# Side-chain replacements in a minibinder against a DUF4279 protein

The target was a DUF4279 domain-containing protein from an unclassified Methylobacterium.

Target sequence: MTRTDSSPALKAFATLRFEGDSLDVSTLSEMLGVTPTLAYRKGEPYRLGKRGAEKIGETGYWLLNTKDRLGTPELSDHIAFIVDILAGADKDQTFDRLKSAVGAASLSTLVTLFWFGQAGAQPPTIDPRLEGLVRRLRGAIETDFVTKGRDPERIDGRAA

Starting binder sequence: GLREGWTYKPSADFDEGELTVIIIAENEEETEIYEVIIEGADDLTEEEVEEIAESVMYKVANAETFEEAERSIRKYLRNLGYLDVKIIIRELN

Backbone model:
């Protein structure tokens, strides 16, 4: 199995999520400079898709999923996208404002990382920059790493 | 990881907010059939149905219990924005 030259990723994406009763969608979107994939305030009606049933937000929610923004299966590209959102070109001022807003509104912050790889692939390592930014927001990183099933003869055919 | 020597094939049907994924797991001697029903994921395209079905299959195949599979599927669907889904997993005879 080739160690690092073939990153045999089949799919990847990441999400950036903020949740909380006091979440202000417009303010958070403006600070981050992006349009979320899904967002609503507590008590606000929302839909999933044009034909989805109307639902009521039990808390405020802000979600950006990189799946719709990047076509690459490389998780590192999705992580870089999130890092750029959190700490873009003007990172000292923009991130400090974000951190203050998250704290003032008592938002929980979560980054999730999804990766699906070929049989025998090793999941990628997580960029320490992401870990540092998320920690400063007092958030968490969750991973969902899965590999395809193995054909023993294909992967280790010399041993059979 | 997935059990060696087994193949896994999903098929999915989406109708009126209900996604049904049938998973056929088999080797040379045995066949296991699992049904996963997901309610509350509205407005799925055919491409989305196929992507979700594949991920659901691998989560069932990698889980030791249906409770673990359900938690894994719910986590995945929540990451896609489907927050309030009902998930039922059972083995068919």
């Amino acid at each position: 199995m080739t160690r690092t030259d073939s990153s045999p990723a089949l799919k990847a994406f990441a999400t950036l999520r903020f949740e909380g009763d006091s979440l202000d969608v417009s303010t958070l979107s403006e600070m981050l400079g992006v349009t979320p994939t899904l967002a609503y305030r507590k008590g606000e009606p929302y839909r999933l898709g044009k034909r989805g049933a109307e639902k009521i937000g039990e808390t405020g929610y802000w979600l950006l999923n990189t799946k719709d923004r990047l076509g690459t299966p490389e998780l590192s590209d999705h992580i870089a996208f999130i890092v750029d959102i959190l700490a873009g070109a003007d990172k000292d001022q923009t991130f400090d404002r974000l951190k203050s807003a998250v704290g003032a509104a008592s938002l929980s912050t979560l980054v999730t990382l999804f990766w699906f790889g070929q049989a025998g692939a090793q999941p990628p390592t997580i960029d320490p920059r992401l870990e540092g930014l998320v920690r400063r927001l007092r958030g968490a990183i969750e991973t969902d790493f899965v590999t395809k099933g193995r054909d023993p003869e294909r992967i280790d055919g010399r041993a059979a | 990881g997935l059990r060696e020597g087994w193949t896994y094939k999903p098929s999915a049907d989406f109708d009126e907010g209900e996604l049904t994924v049938i998973i056929i797991a088999e080797n040379e001697e045995e066949t296991e059939i699992y049904e996963v029903i997901i309610e509350g994921a509205d407005d799925l395209t055919e491409e989305e149905v196929e992507e979700i079905a594949e991920s659901v299959m691998y989560k069932v195949a990698n889980a030791e219990t249906f409770e673990e599979a359900e938690r894994s599927i719910r986590k995945y669907l929540r990451n896609l924005g489907y927050l309030d889904v009902k998930i039922i997993i059972r083995e068919l005879n």

All structures and effects on binding described here were predicted by computation, and none was measured experimentally.

## Helix 1 and the binder loops

The first design carried S55I in helix 1 of the binder, where the serine only grazed target F114. It ranked far higher than the starting sequence. The isoleucine lay against both F114 and F116 on a target strand, while binder E54 gained contact with target F116 and binder K75 with target E142. A branched hydrocarbon probably covered the two aromatic rings better than a small polar side chain could. This design became the baseline, the best sequence so far, on which further replacements were made and judged.

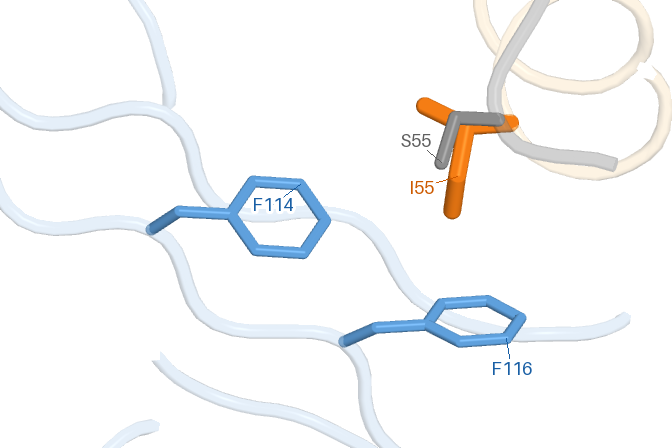
S55I beside target F114 and F116, with the old side chain in gray, the new one in orange and target residues in blue. Each close-up shows one of several predicted models, with close polar atoms joined by dashes; the text counts only contacts that most of the models share.

L2K+D43Y altered two binder loops: L2 had touched target G149, while D43 had touched target G49 and hydrogen-bonded to the backbone of target K50. The pair was predicted to be tolerated, and the baseline stood. K2 found no steady partner, and Y43 rested against target R51 instead. Either the original contacts contributed little or the new one offset their loss.

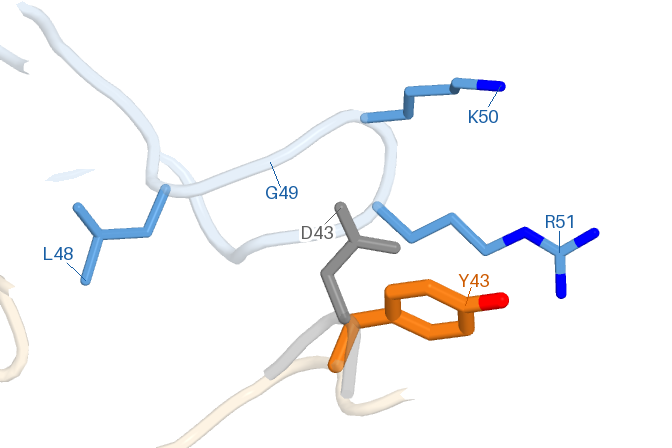
D43Y with target L48, G49, K50 and R51.

## Helix 2 and its surroundings

E68H replaced a helix 2 glutamate that had no persistent contact with the target. The predicted effect was strongly negative. The histidine made no contact either, but the binder shifted, separating its I55 from target F116 and forming new bonds to target K50 and R51. The cause may have been indirect, since no contact at position 68 explained it.

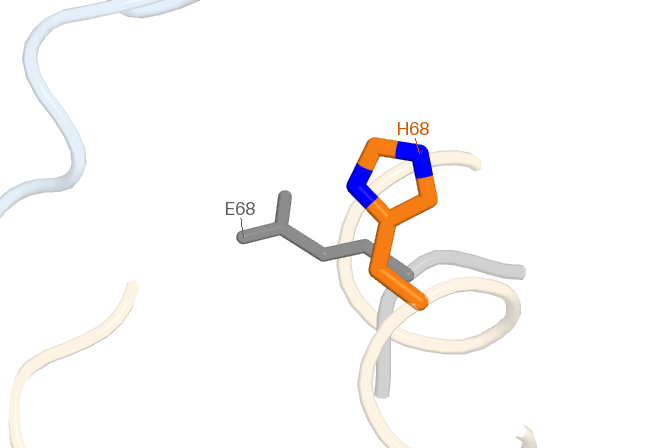
E68H, with the old binder laid onto the new pose and no target residue near enough to draw.

In L80T, the helix 2 leucine being replaced had lain against target F13 and K67. This design was inferior by the score. Threonine retained F13 but no longer reached K67, and binder N79 lost its hydrogen bond to target T112. The shorter, more polar side chain probably filled this site less well.

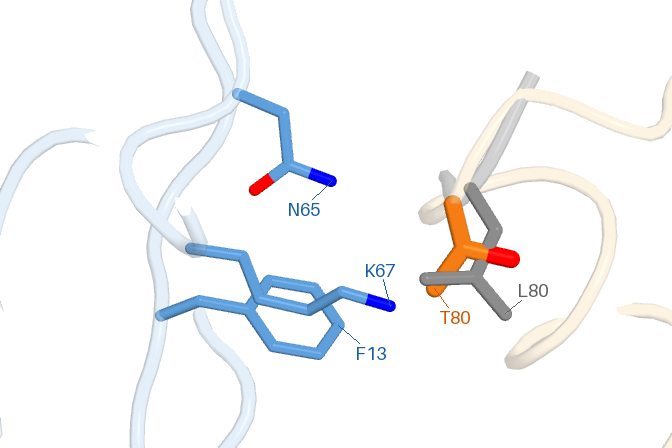
L80T with target F13, N65 and K67.

A63R changed a loop alanine that made no regular contact with the target. It ranked far below the baseline. The arginine also lacked a partner, yet the binder moved, gaining bonds to target K50 and R51 as its I55 left target F114. Bulk or charge here may have disturbed the seating of the helices, although the contacts gave no direct explanation.

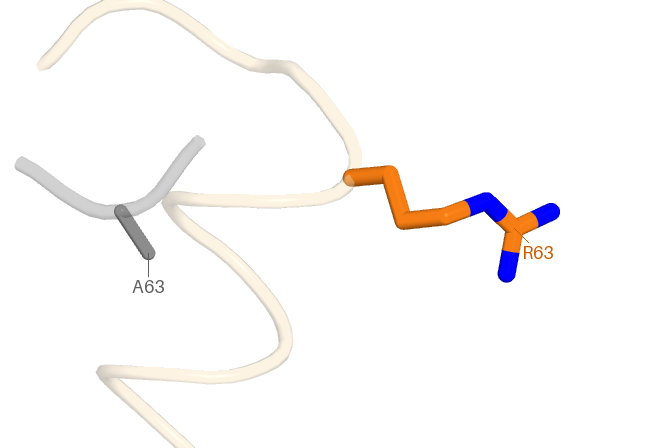
A63R, with the old binder superimposed on the new pose and no target residue in drawing range.

E48L+R78E combined a replacement at helix 1 residue E48, which had no steady partner, with one at helix 2 residue R78, which sat near the like-charged target R17. The combination was predicted to be advantageous and became the baseline. Binder L48 only brushed target K67, and E78 lightly touched target R17, Y61 and L63. Binder N79 gained target T15, whereas K75 lost its contacts with target E142 and T143. Relief of repulsion between the arginines was a plausible reason, but the two replacements were not separated.

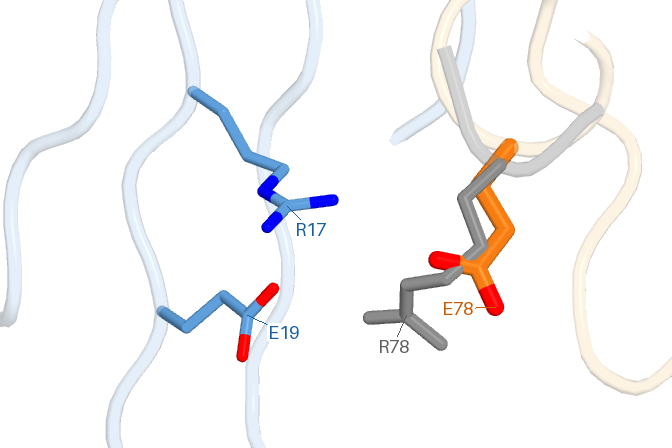
R78E with target R17 and E19.

I55A+E78R replaced the isoleucine covering target F114 and F116 and the glutamate lying near target R17. The result was far inferior by the score. Alanine held neither ring, and the restored arginine again placed positive charge beside R17. Lost hydrophobic contact and renewed repulsion could both have contributed, in unknown proportions.

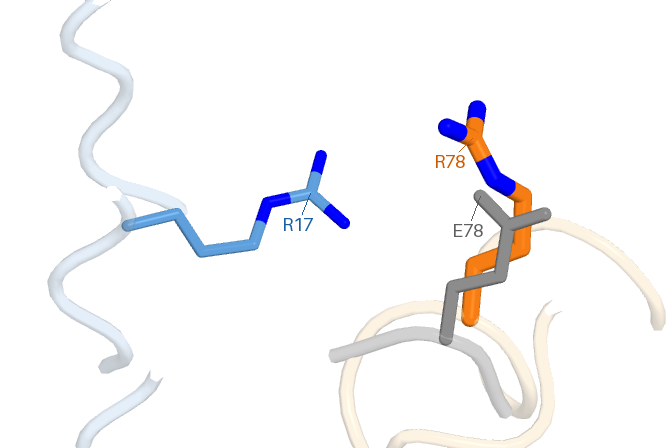
E78R beside target R17.

N79Q lengthened a helix 2 residue that had touched target T15 and T112, hydrogen-bonded to T112, and bonded through its backbone to target N65. This design ranked higher and was carried forward as the baseline. Glutamine exchanged the T112 hydrogen bond for one to target D144, and added contact with target F13 and a backbone bond to T15. Salt bridges also appeared from binder E78 to target R17 and from binder E68 to target R154, although binder L80 left target K67. The extra methylene probably let the amide reach farther across the target's strands.

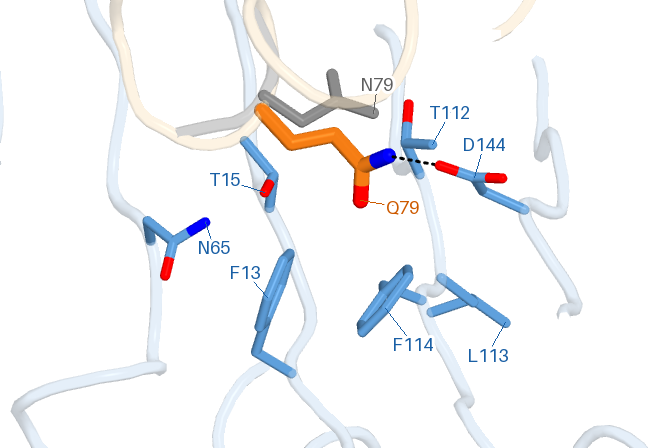
N79Q among target F13, T15, N65, T112 and D144.

## The polar side of helix 1 and the outer loops

L48R+E51D changed two helix 1 residues: L48 had skimmed target K67, while E51 had touched target K11 and formed a salt bridge with K67. The pair was predicted to be severely damaging. R48 had no stable contact, and D51 paired with both lysines. The pose shifted, however, breaking bonds from helix 2 to target T15, T143 and R154. An arginine near these lysines may have been unfavorable, but this design alone could not assign the cause.

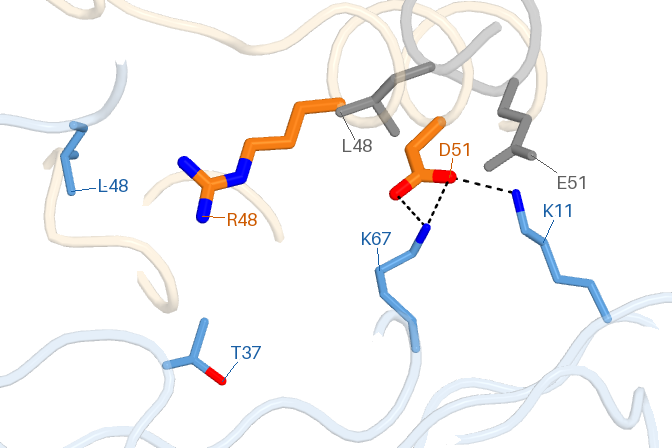
L48R+E51D in the binder, with target K11, T37, L48 and K67.

L2E placed an acid at the loop position that had contacted target G149. The ranking was essentially unchanged, and the baseline was kept. Glutamate made no lasting contact, and binder Y58 and L83 lost target V146 and Y40, respectively. As with the earlier lysine at position 2, the G149 contact appeared dispensable.

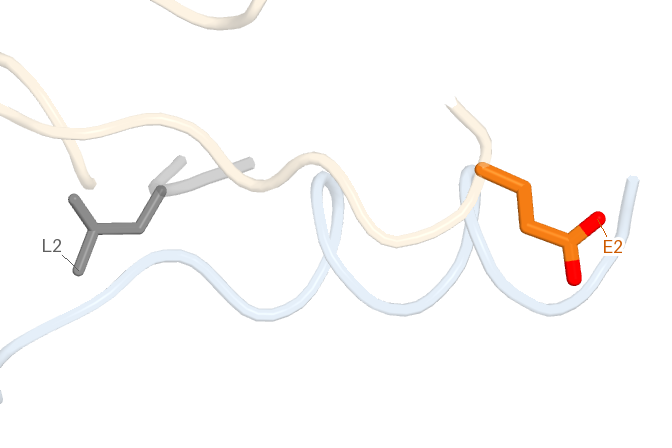
L2E, with the old binder overlaid on the new pose and no target residue close enough to show.

E4P replaced a loop glutamate with no consistent target partner. Its predicted effect was neutral, so it was not retained. Proline met target P152, but the pose moved and contacts with target K50, V146 and R154 were lost, perhaps cancelling any benefit.

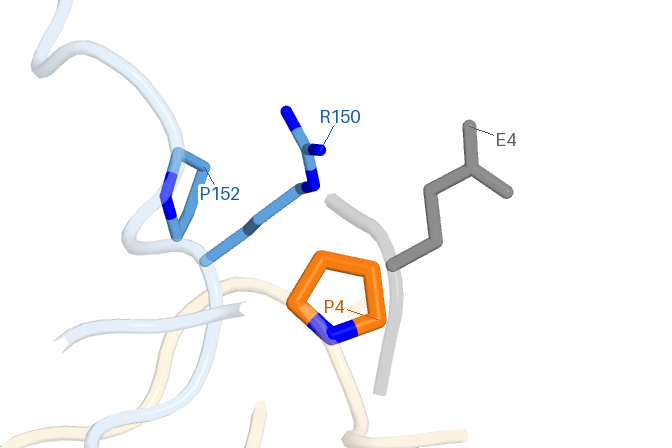
E4P near target R150 and P152.

D42L removed a loop aspartate that had touched target G52 and hydrogen-bonded to the backbone of target A53. The design ranked level with the baseline, which stayed in place. Leucine did not engage the target, but binder A41 and D43 settled against target A53 and R51, respectively, and may have compensated.

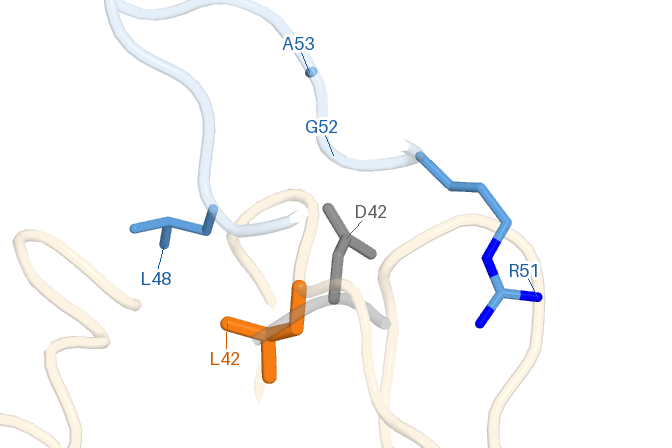
D42L with target L48, R51, G52 and A53.

## The central strands and their margins

Q79L replaced the glutamine that lay across target F13, T15 and T112 and bonded to target T15, N65 and D144. It ranked far lower. Leucine preserved the packing and the backbone bond to N65, but lost the bonds to T15 and D144; salt bridges to target R51 and R154 also disappeared elsewhere. The position therefore seemed to need a polar tip as well as bulk.

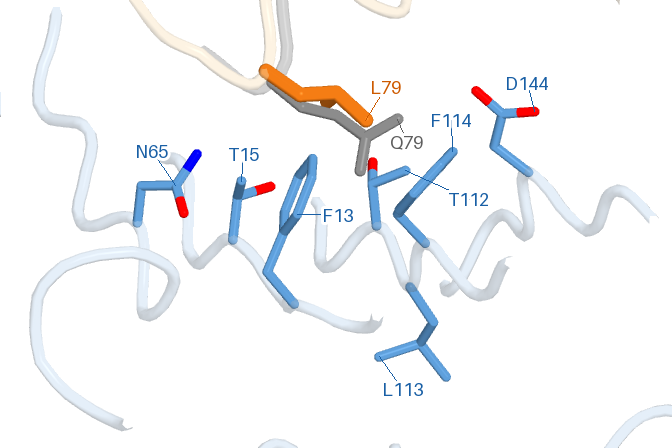
Q79L among target F13, T15, N65, T112 and D144.

E51D was next made alone, shortening the acid that contacted target K11 and K67. It was predicted to be tolerated but was not adopted. Aspartate formed a salt bridge with K11 only, suggesting that either acid suited this basic patch. The damage from L48R+E51D thus probably arose from L48R, alone or in combination with the aspartate.

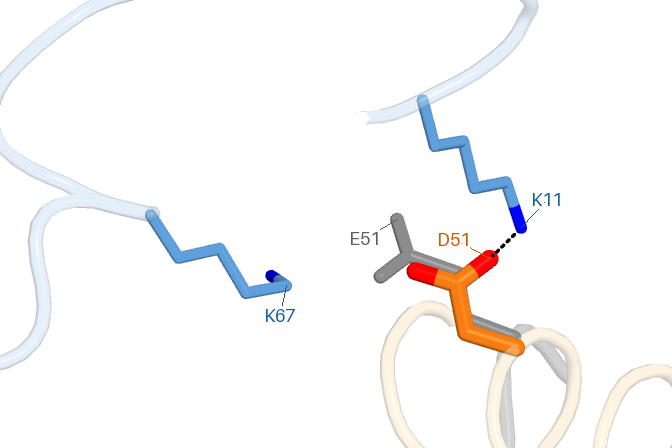
E51D with target K11 and K67.

R3Y exchanged a loop arginine that had no sustained contact with the target. The design was neither superior nor inferior by the score, leaving the baseline as it was. Tyrosine likewise found no partner, consistent with a position outside the working interface.

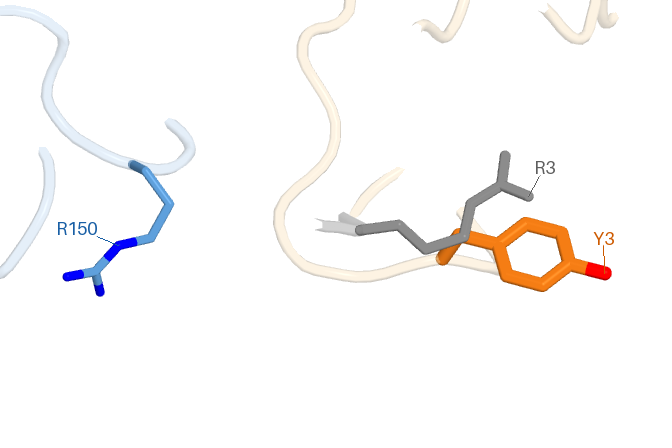
R3Y near target R150.

E78R+Q79N restored two starting residues, replacing the glutamate paired with target R17 and the glutamine bonded to target D144. The predicted effect was negative. R78 again faced a like charge, and N79 bonded to target T112 instead of D144. This agreed with the earlier preference for glutamine, though the share due to charge remained unresolved.

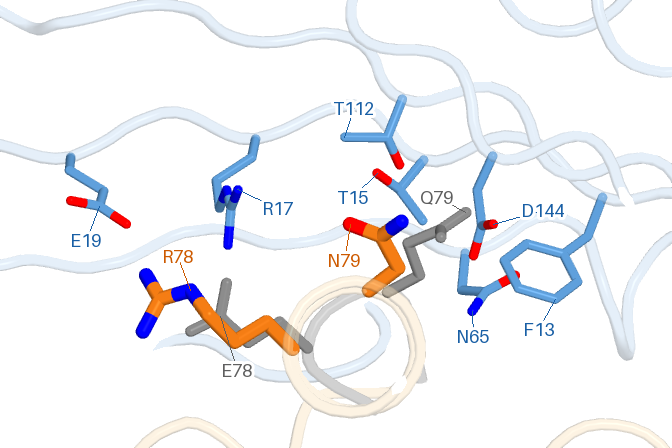
E78R+Q79N with target F13, T15, R17, N65, T112 and D144.

E68H was repeated on the current baseline, in which the glutamate formed a salt bridge with target R154. It was again predicted to be strongly damaging. Histidine had no steady partner, and the binder shifted, taking its I55 away from target F114. The broken bridge was unlikely to be the whole reason: several tolerated designs also lost it, and E68H had ranked far lower before it existed. An indirect effect on the pose fitted both cases better.

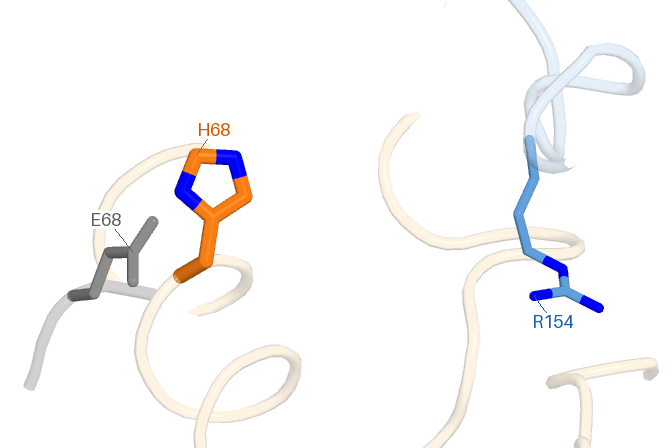
E68H with target R154.

Y58L+D84S replaced a helix 1 tyrosine resting on target F116, V146 and K148, and a loop aspartate in marginal contact with target Y46 and K55. The pair ranked about equal to the baseline and was not kept. Leucine maintained the tyrosine's partners, while serine had none, suggesting that position 58 could work without an aromatic ring.

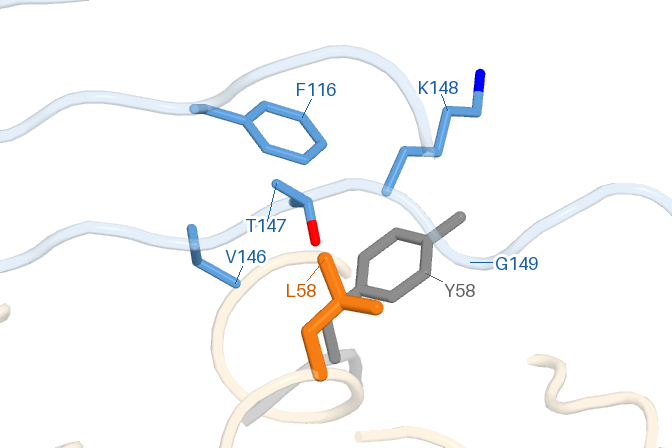
Y58L with target F116, V146 and K148.

## The interface as a whole

The best design carried E48L+S55I+R78E+N79Q. It ranked far above the starting binder, and its interface was predicted with confidence.

Final binder sequence: GLREGWTYKPSADFDEGELTVIIIAENEEETEIYEVIIEGADDLTEELVEEIAEIVMYKVANAETFEEAERSIRKYLEQLGYLDVKIIIRELN

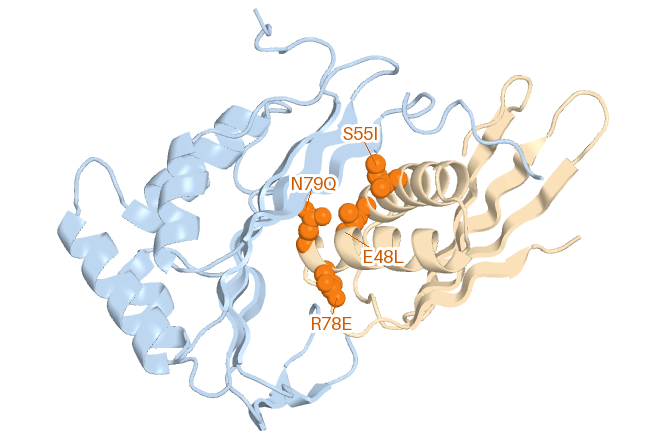
The final complex, with the target in pale blue, the binder in pale orange and side chains that differ from the start as orange spheres.

The predictions favored a binder whose two helices covered the target's aromatic strand residues with hydrophobic side chains. Isoleucine at binder position 55, against target F114 and F116, gave the clearest gain. Leucine was preferred to threonine at position 80, beside target F13, and either tyrosine or leucine served at position 58. Binder Y76 also covered target F13 and F114, but was never varied.

Among polar positions, the predictions favored glutamine at 79, long enough to hydrogen-bond to target D144, and accepted either acid at 51. Glutamate at 78, opposite target R17, appeared preferable to arginine, although it was only changed alongside other residues; the separate value of leucine at 48 was also unknown. Loop positions 2, 3, 4, 42 and 43 accepted the replacements tried without improvement.

The predictions argued against small residues at 55, leucine at 79 and probably arginine at 48 or 78. They also favored keeping binder A63 and E68, where the replacements tried made no steady target contact yet were accompanied by a shifted pose and a large loss of predicted binding.